# Substitutions in a minibinder against a YHS domain-containing protein

The target was a YHS domain-containing protein from a Poribacteria bacterium.

Target sequence: MGDGEKVRCAVDGMMMKPAAMVKVEQDGKAYYFCNDRQAEMFKANPDKYLQTISVGNLTFDLNVITIDAYKMMMSHMGMGDMIKTDEIKEKTHYFSVYPVQEHGEIALGDVKLAIQVTNTQGETRMALLKYSKMARTYEGFIAMPKGEEHEVRIRVTSPAVKISL

Starting binder: SEELLGVDLYLDSDGRILASLESEALPDSRRARREWRRQVEAMFVAAEAVEDGVSVEEALRRYRARRR

A model of the two together, with the target as the first chain:
Amino acid sequence: MGDGEKVRCAVDGMMMKPAAMVKVEQDGKAYYFCNDRQAEMFKANPDKYLQTISVGNLTFDLNVITIDAYKMMMSHMGMGDMIKTDEIKEKTHYFSVYPVQEHGEIALGDVKLAIQVTNTQGETRMALLKYSKMARTYEGFIAMPKGEEHEVRIRVTSPAVKISL
Amino acid sequence: SEELLGVDLYLDSDGRILASLESEALPDSRRARREWRRQVEAMFVAAEAVEDGVSVEEALRRYRARRR
């Protein structure tokens, strides 16, 4: 039963079956990695890779990686040929906002997520995050405006919100 | 009825969280909640326009006109 469920690598976001991954238990929680090297990277600096956010009473894991890292992730999953060139053209980052399944799945498909990214000069980019059944996450691509620091506004709408996730 | 939720983050260029603002504590007044809802709705209109490859400015103009 659980052997068929995919889990997310805490370092690069790649989803695979747990049997194909390195498992580390820390503070009563299981974390999964593509290899021993990534597990050691996580142990050395866990806060770098644990990016949990709260949106109201909802909890999500945030993963933001470069387009190059996204391509590597897709290739490792055997999906490199499925990358749509026009979707990633002139984009710099892949965003994934993964719902925490503490109370089962949220009403997937009825929840909409949008992001607004703004640099310190006020340059703004927008993206809609769309749910992917395969990745079990809300994902999208954006051209991060130039700069070292960005304000990101994440907004979530659900037509029939109960607090259950 | 539809629920609208949000969070604001500050990220570095590698996507690491520098700060998280619990900035969208829902306003206490009904008037302020309506204004916040309008802002969120406009953001989705803009994001959907980008997804559809159409003018964000025109999409927002039509949205604002419908509200009158």

All structures and binding outcomes here were computed predictions, not measurements.

## Round 1: E3R and Y10L

The E3R/Y10L variant was predicted to bind more tightly than the starting design, and became the template for further substitutions. In the binder's N-terminal loop, R3 gave up the backbone hydrogen bond that E3 had made to target S158. On the first strand, L10 kept the tyrosine's contact with target E151 and also reached E149. These small shifts did not clearly explain the gain.

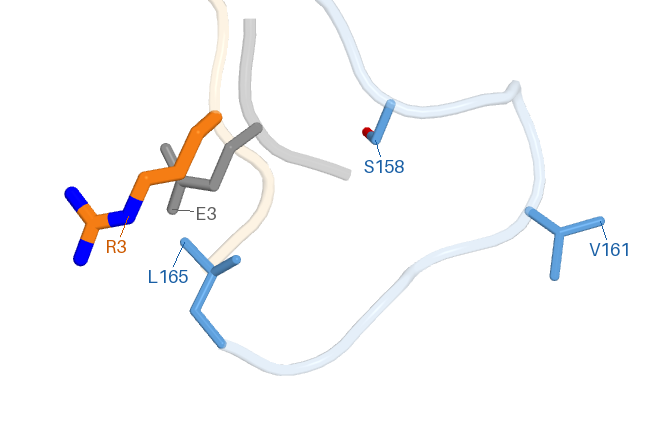
E3R near target S158, V161 and L165, with the old side chain gray, the new one orange and target residues blue. Throughout, dashed lines are the polar contacts of just the one model drawn; only those that persist from model to model count as bonds in the text.

## Round 2: L9I and F44I

L9I with F44I was flagged as probably far looser than the template. On the first strand, I9 preserved the backbone bond to target V152. In the binder's helix, however, F44 had lain against target K112, L113, A114, L128 and R155 through T157, whereas I44 reached only K112. Losing the broad aromatic ring seemed the likelier cause.

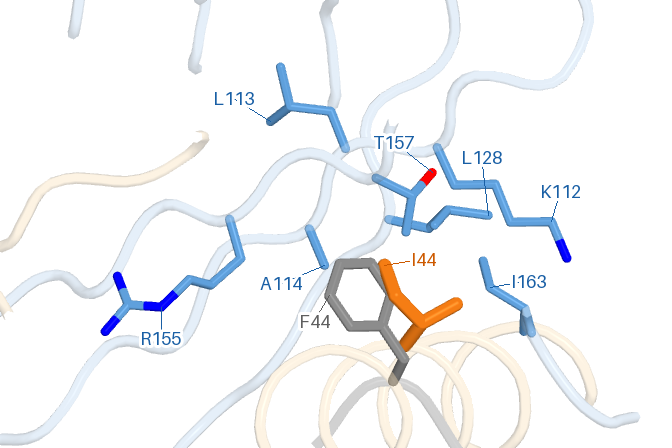
F44I among target K112, A114, L128 and R155.

## Round 3: L5I and G15A

Swapped into the template, L5I and G15A severely impaired predicted binding, and the variant could not be placed reliably. Strand residue L5 had touched target V55, G56 and L58, while loop residue G15 had made a backbone hydrogen bond to target Q51. Branching near the backbone may have spoiled the strand's fit, or the loop may have needed glycine's flexibility.

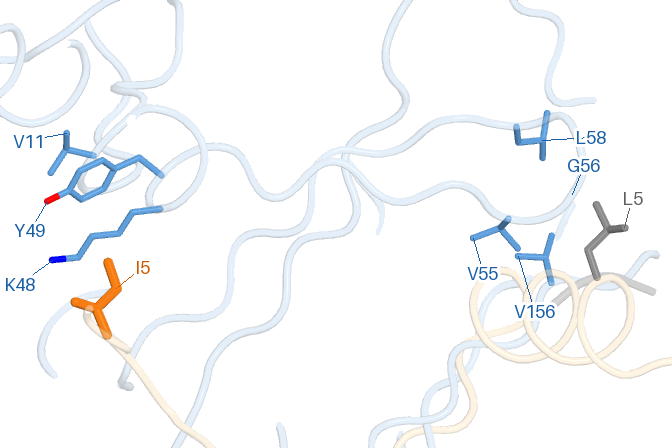
L5I overlaid on the template's pose, near target V55, G56 and L58.

## Round 4: S13D and E51Y

The modelled complex with S13D and E51Y was less tight than the template's. Loop residue 13 traded its backbone bond to target H93 and contact with K146 for a backbone bond to E148, bringing an acid beside an acid. In the helix, Y51 rested on target L128 and K130 but could not replace the glutamate's salt bridge to K130. Either change could have been costly.

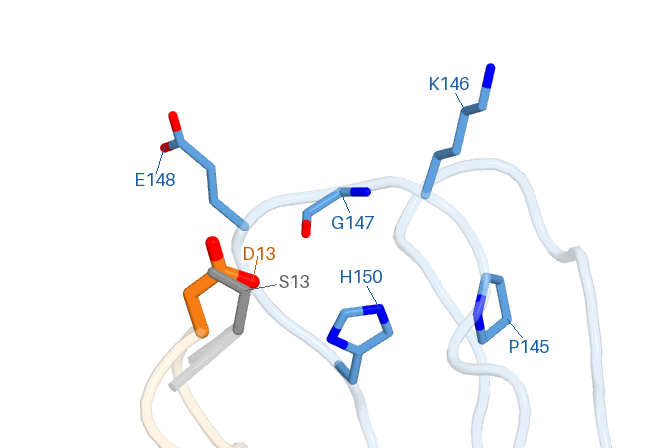
S13D beside target K146, G147 and E148.

## Round 5: R3K and I17L

R3K with I17L came out as probably looser than the template. K3, like the arginine, only grazed the target. In the loop after the first strand, L17 gained target I53 but lost L62 and the backbone bond to Q51, suggesting that isoleucine's shape seated this loop better. Binder L5 also lost contact with target V55.

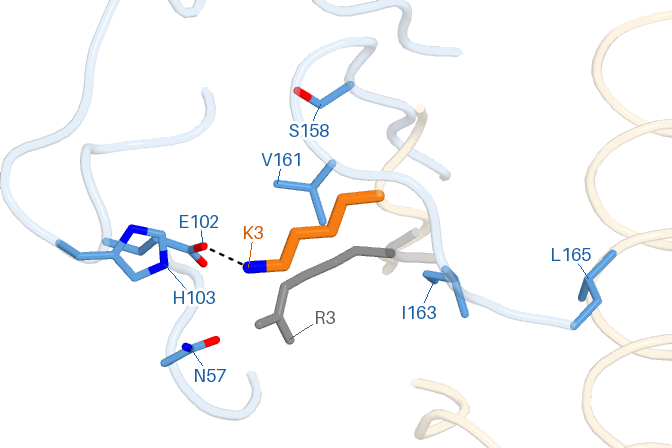
R3K near target N57, S158 and I163.

## Round 6: G6Y and L11K

Introducing G6Y and L11K into the first strand sharply weakened predicted binding and left no dependable pose. L11 had nestled against target F95 and V152, a hydrophobic site where a lysine's charge would presumably be expensive to bury. Tyrosine also added bulk where G6 had skimmed target V55, I154 and R155.

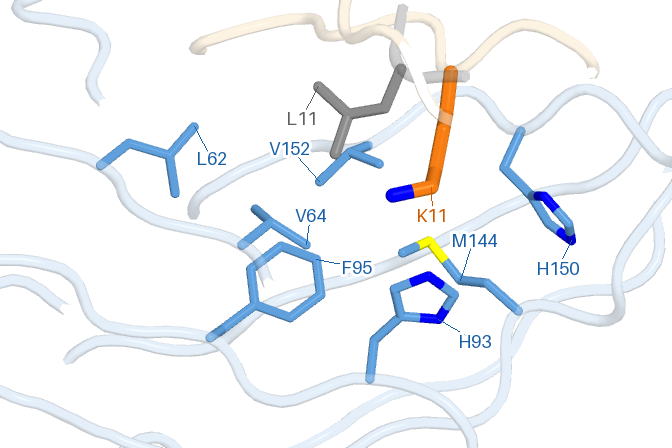
L11K among target V64, F95 and V152.

## Round 7: F44I and E51Q

The F44I/E51Q variant was predicted to bind far less tightly than the template. I44 held on to target K112, A114 and T157 but lost the rest of the ring's footprint, including L128 and R155. Q51 reduced the salt bridge with target K130 to a neutral hydrogen bond. Another large drop involving F44I pointed toward the ring, although that substitution was never tested alone.

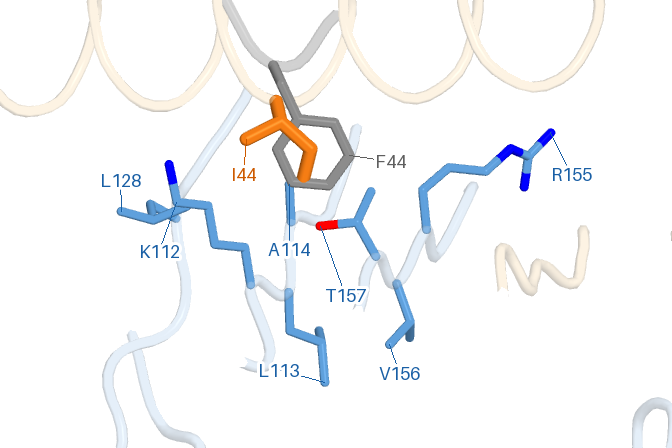
F44I beside target K112, A114, L128 and T157.

## Round 8: F44V and A47V

The helix pair F44V and A47V was flagged as probably much looser, with no trustworthy placement on the target. Valine was probably too short to cover the surface under F44, and may have been too bulky where A47 had sat against target L128.

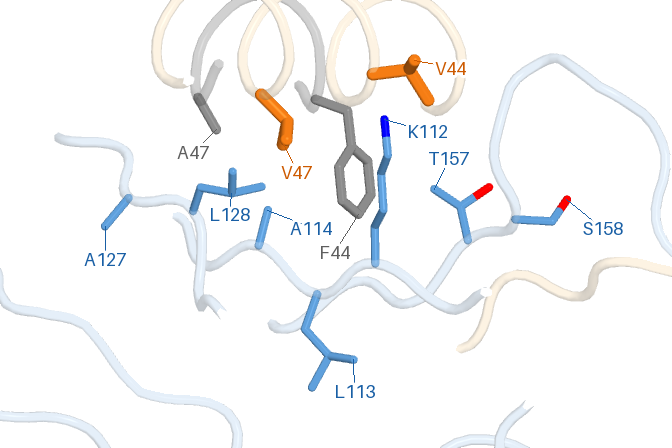
F44V and A47V overlaid on the template's pose, near target K112, A114 and L128.

## Round 9: L9Q and L18F

Placed in the template, L9Q and L18F greatly impaired computed binding, and the pose became uncertain. Glutamine put a polar amide where L9 had met target I53, plausibly weakening the hydrophobic contact beside the paired strands. On the second strand, phenylalanine enlarged a side chain that had touched target E149; its share was unclear.

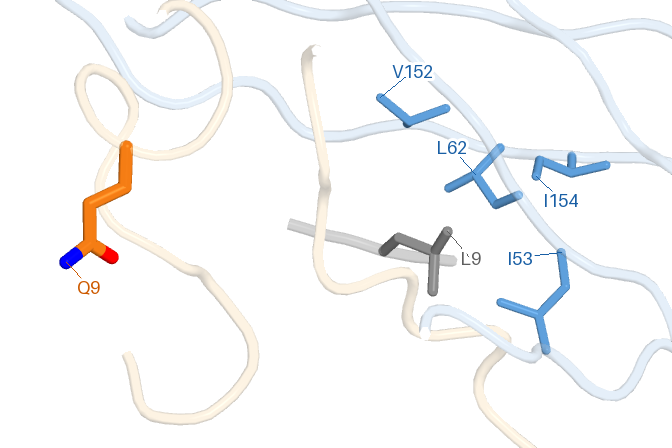
L9Q overlaid on the template's pose, among target I53, L62, V152 and I154.

## Round 10: S13D and V40L

The complex carrying S13D and V40L was predicted to be less tight than the template's. D13 kept the backbone bond to target H93 this time but again lost K146, while helix residue L40 touched target R155 as valine had. Both S13D variants also lost the contact between binder F44 and target V156. Together they hinted that this loop preferred a small, neutral residue.

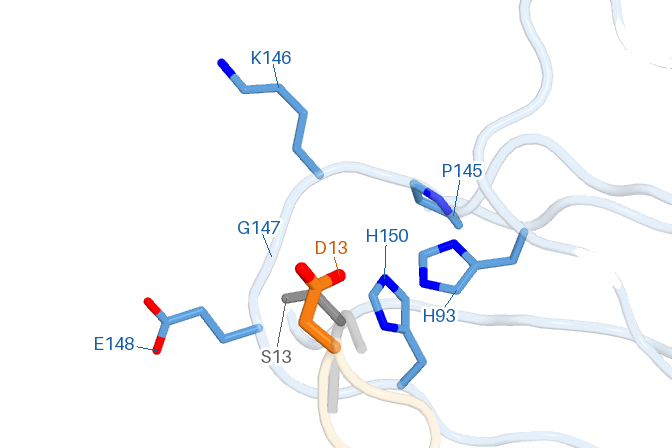
S13D near target H93, K146 and E148.

## Round 11: L11M and M43F

L11M with M43F came out as probably tighter than the template, and both were carried forward. The longer, flexible M11 retained target F95 and V152 and extended to V64 and M144. In the helix, F43 kept target A114, I115, Q116 and R155 while adding M126 and R153. Elsewhere, binder D14 gained a backbone bond to target K48, and binder V50 met target M126. Fuller packing at either substituted site could have explained the gain.

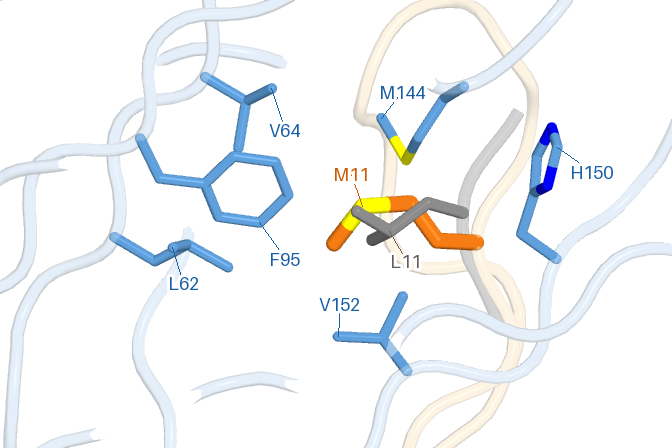
L11M among target V64, F95, M144 and V152.

## Round 12: D8Q and G15E

Swapping in D8Q and G15E cut predicted binding steeply, and no reliable complex emerged. On the first strand, D8 had formed salt bridges with target R153 and R155, which neutral glutamine could not reproduce. G15E again removed the loop glycine by target Q51, so lost charge pairing and backbone strain were both plausible.

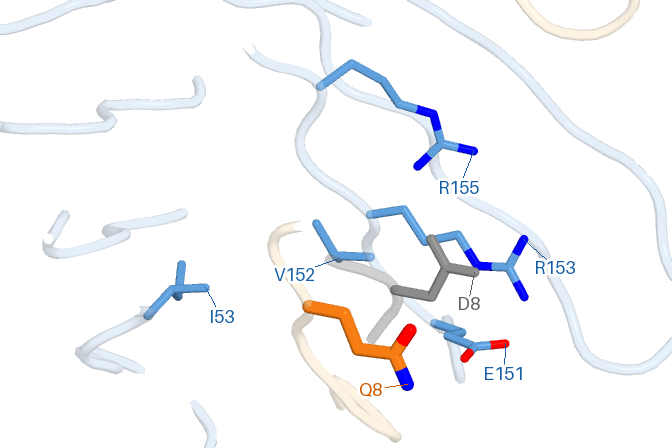
D8Q near target E151, R153 and R155.

## Round 13: D8W and F43W

The D8W/F43W variant was modelled as binding less tightly than the template. W43 preserved the phenylalanine's contacts and added a hydrogen bond to target Q116. W8 lay against target E151 and R153 but forfeited the salt bridges, and binder V7 lost its backbone bond to target R155. The cost therefore seemed more likely to lie in the strand.

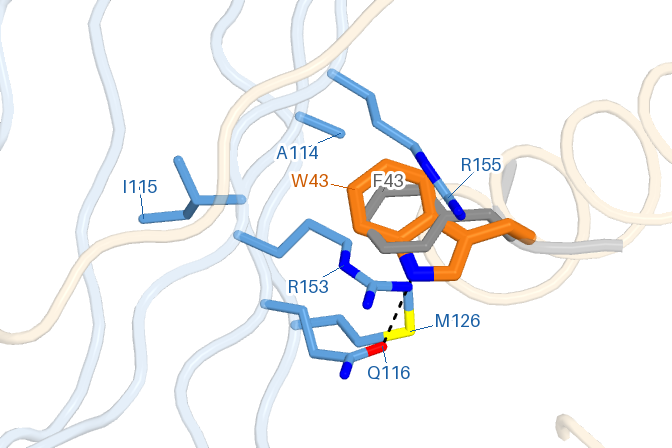
F43W beside target Q116, M126, R153 and R155.

## Round 14: E2R and L21I

E2R with L21I was flagged as probably tighter, and the pair entered the template. In the N-terminal loop, R2 brushed target A160, where E2 had had no lasting partner. On the second strand, I21 lost the leucine's glancing contact with target E151. Binder D8 also lost its salt bridge to target R153, so the contacts did not account for the improvement.

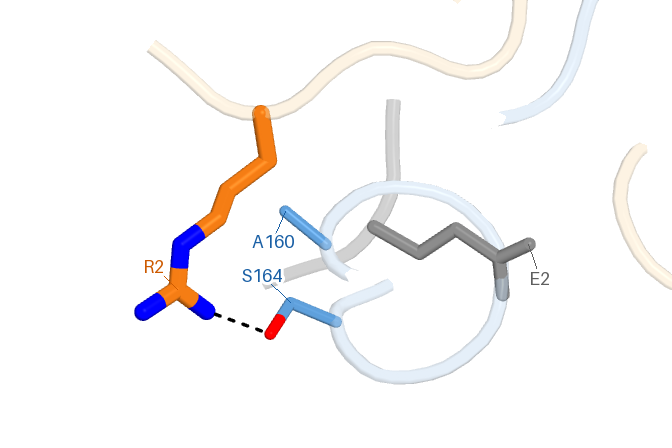
E2R near target A160 and S164, with the previous binder overlaid on the new pose.

## Round 15: S1G and S23T

Added to the template, S1G and S23T left predicted binding essentially unchanged, and neither was kept. Both loop serines had lacked stable target contacts. G1 made a backbone bond to target A160 and T23 grazed target V55, while binder R3 lost a hydrogen bond to target N57. Such peripheral exchanges apparently mattered little.

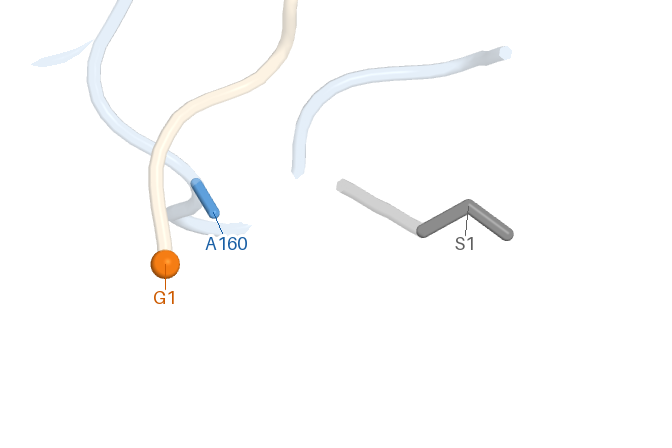
S1G near target A160, with the previous binder overlaid on the new pose.

## Round 16: L26F and A46S

The computed complex with L26F and A46S was far less tight than the template's. Loop position 26 made no persistent target contact before or after. In the helix, polar S46 largely lost the alanine's contact with target M126, and binder E48 lost its salt bridge to target K112. A less well seated helix was one possible reading, though F26 could have acted through the binder's fold.

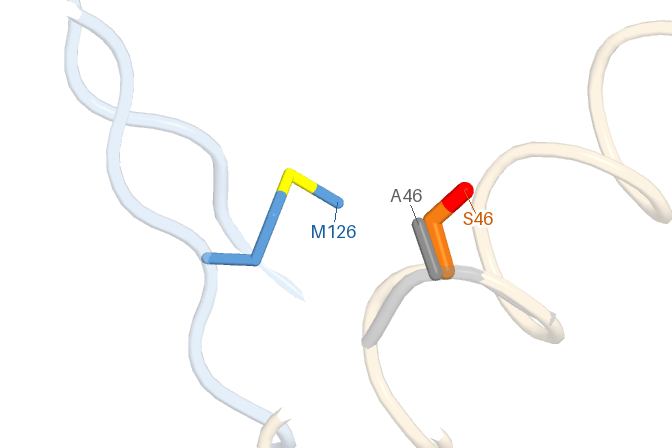
A46S beside target M126.

## Round 17: F43M and F44E

F43M with F44E registered as probably far looser, without a credible bound pose. Methionine at 43 had supported a defined complex in earlier templates, so suspicion fell mainly on F44E. It put a carboxylate where the ring had covered target L113, A114 and L128, a mismatch that nearby K112 and R155 apparently could not offset.

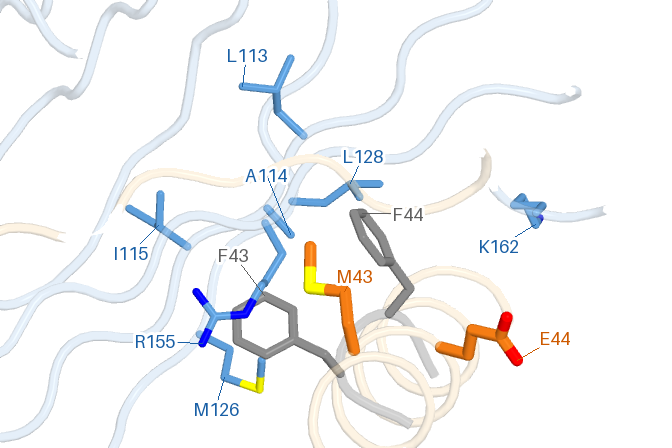
F43M and F44E overlaid on the template's pose, near target A114, M126, L128 and R155.

## Round 18: L10E and A46L

Built into the template, L10E and A46L strongly impaired predicted binding. L10 had rested against target E149, and glutamate now set a like charge beside it, presumably causing repulsion. L46 still touched target M126, but its extra bulk found no new partner and may also have contributed.

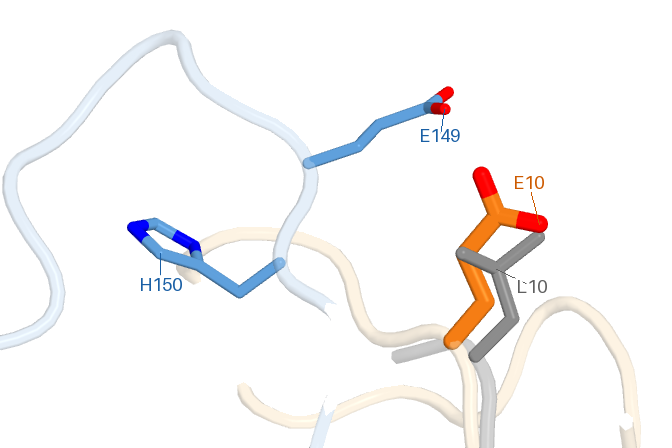
L10E beside target E149 and H150.

## Round 19: L9M and A47F

The L9M/A47F variant was predicted to bind much less tightly than the template, and its position was unresolved. A47 had sat just off target A114, M126, A127 and L128, probably leaving too little room for a ring. Methionine may also have fitted target I53 less well than L9 had.

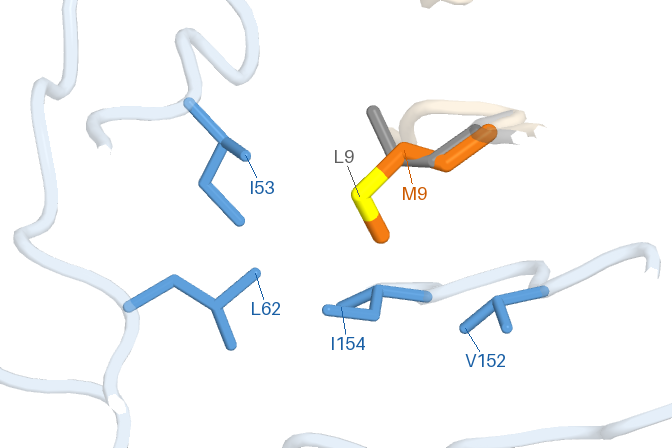
L9M overlaid on the template's pose, among target I53, L62, V152 and I154.

## The final design and what the target favored

The best design came from round 14 and carried E2R, E3R, Y10L, L11M, L21I and M43F. Its predicted binding was far better than the starting design's.

Final binder: SRRLLGVDLLMDSDGRILASIESEALPDSRRARREWRRQVEAFFVAAEAVEDGVSVEEALRRYRARRR

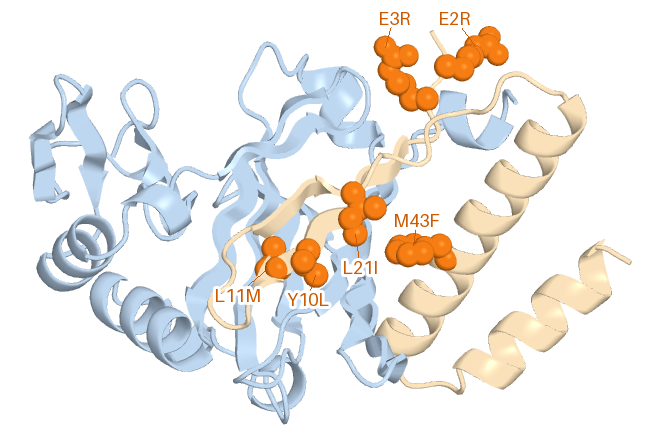
The final complex, with the target pale blue, the binder pale orange and the substituted side chains as orange spheres.

The predictions favored a binder strand pairing through its backbone with target H150 to V156. Along it they favored hydrophobic L5, V7 and L9, an acidic D8 by target R155, an uncharged residue at 10, and methionine at 11 reaching toward target F95 and M144. The following loop did best with S13, G15 and I17.

On the binder's helix, they favored phenylalanines at 43 and 44, alanines at 46 and 47, and glutamates at 48 and 51 facing target K112 and K130. They disfavored variants that shrank F44, neutralized D8, replaced L9 or G15, enlarged A47, put lysine at 11, or brought acids beside target E148 and E149. Because substitutions always came in pairs, each single-position preference remained an inference.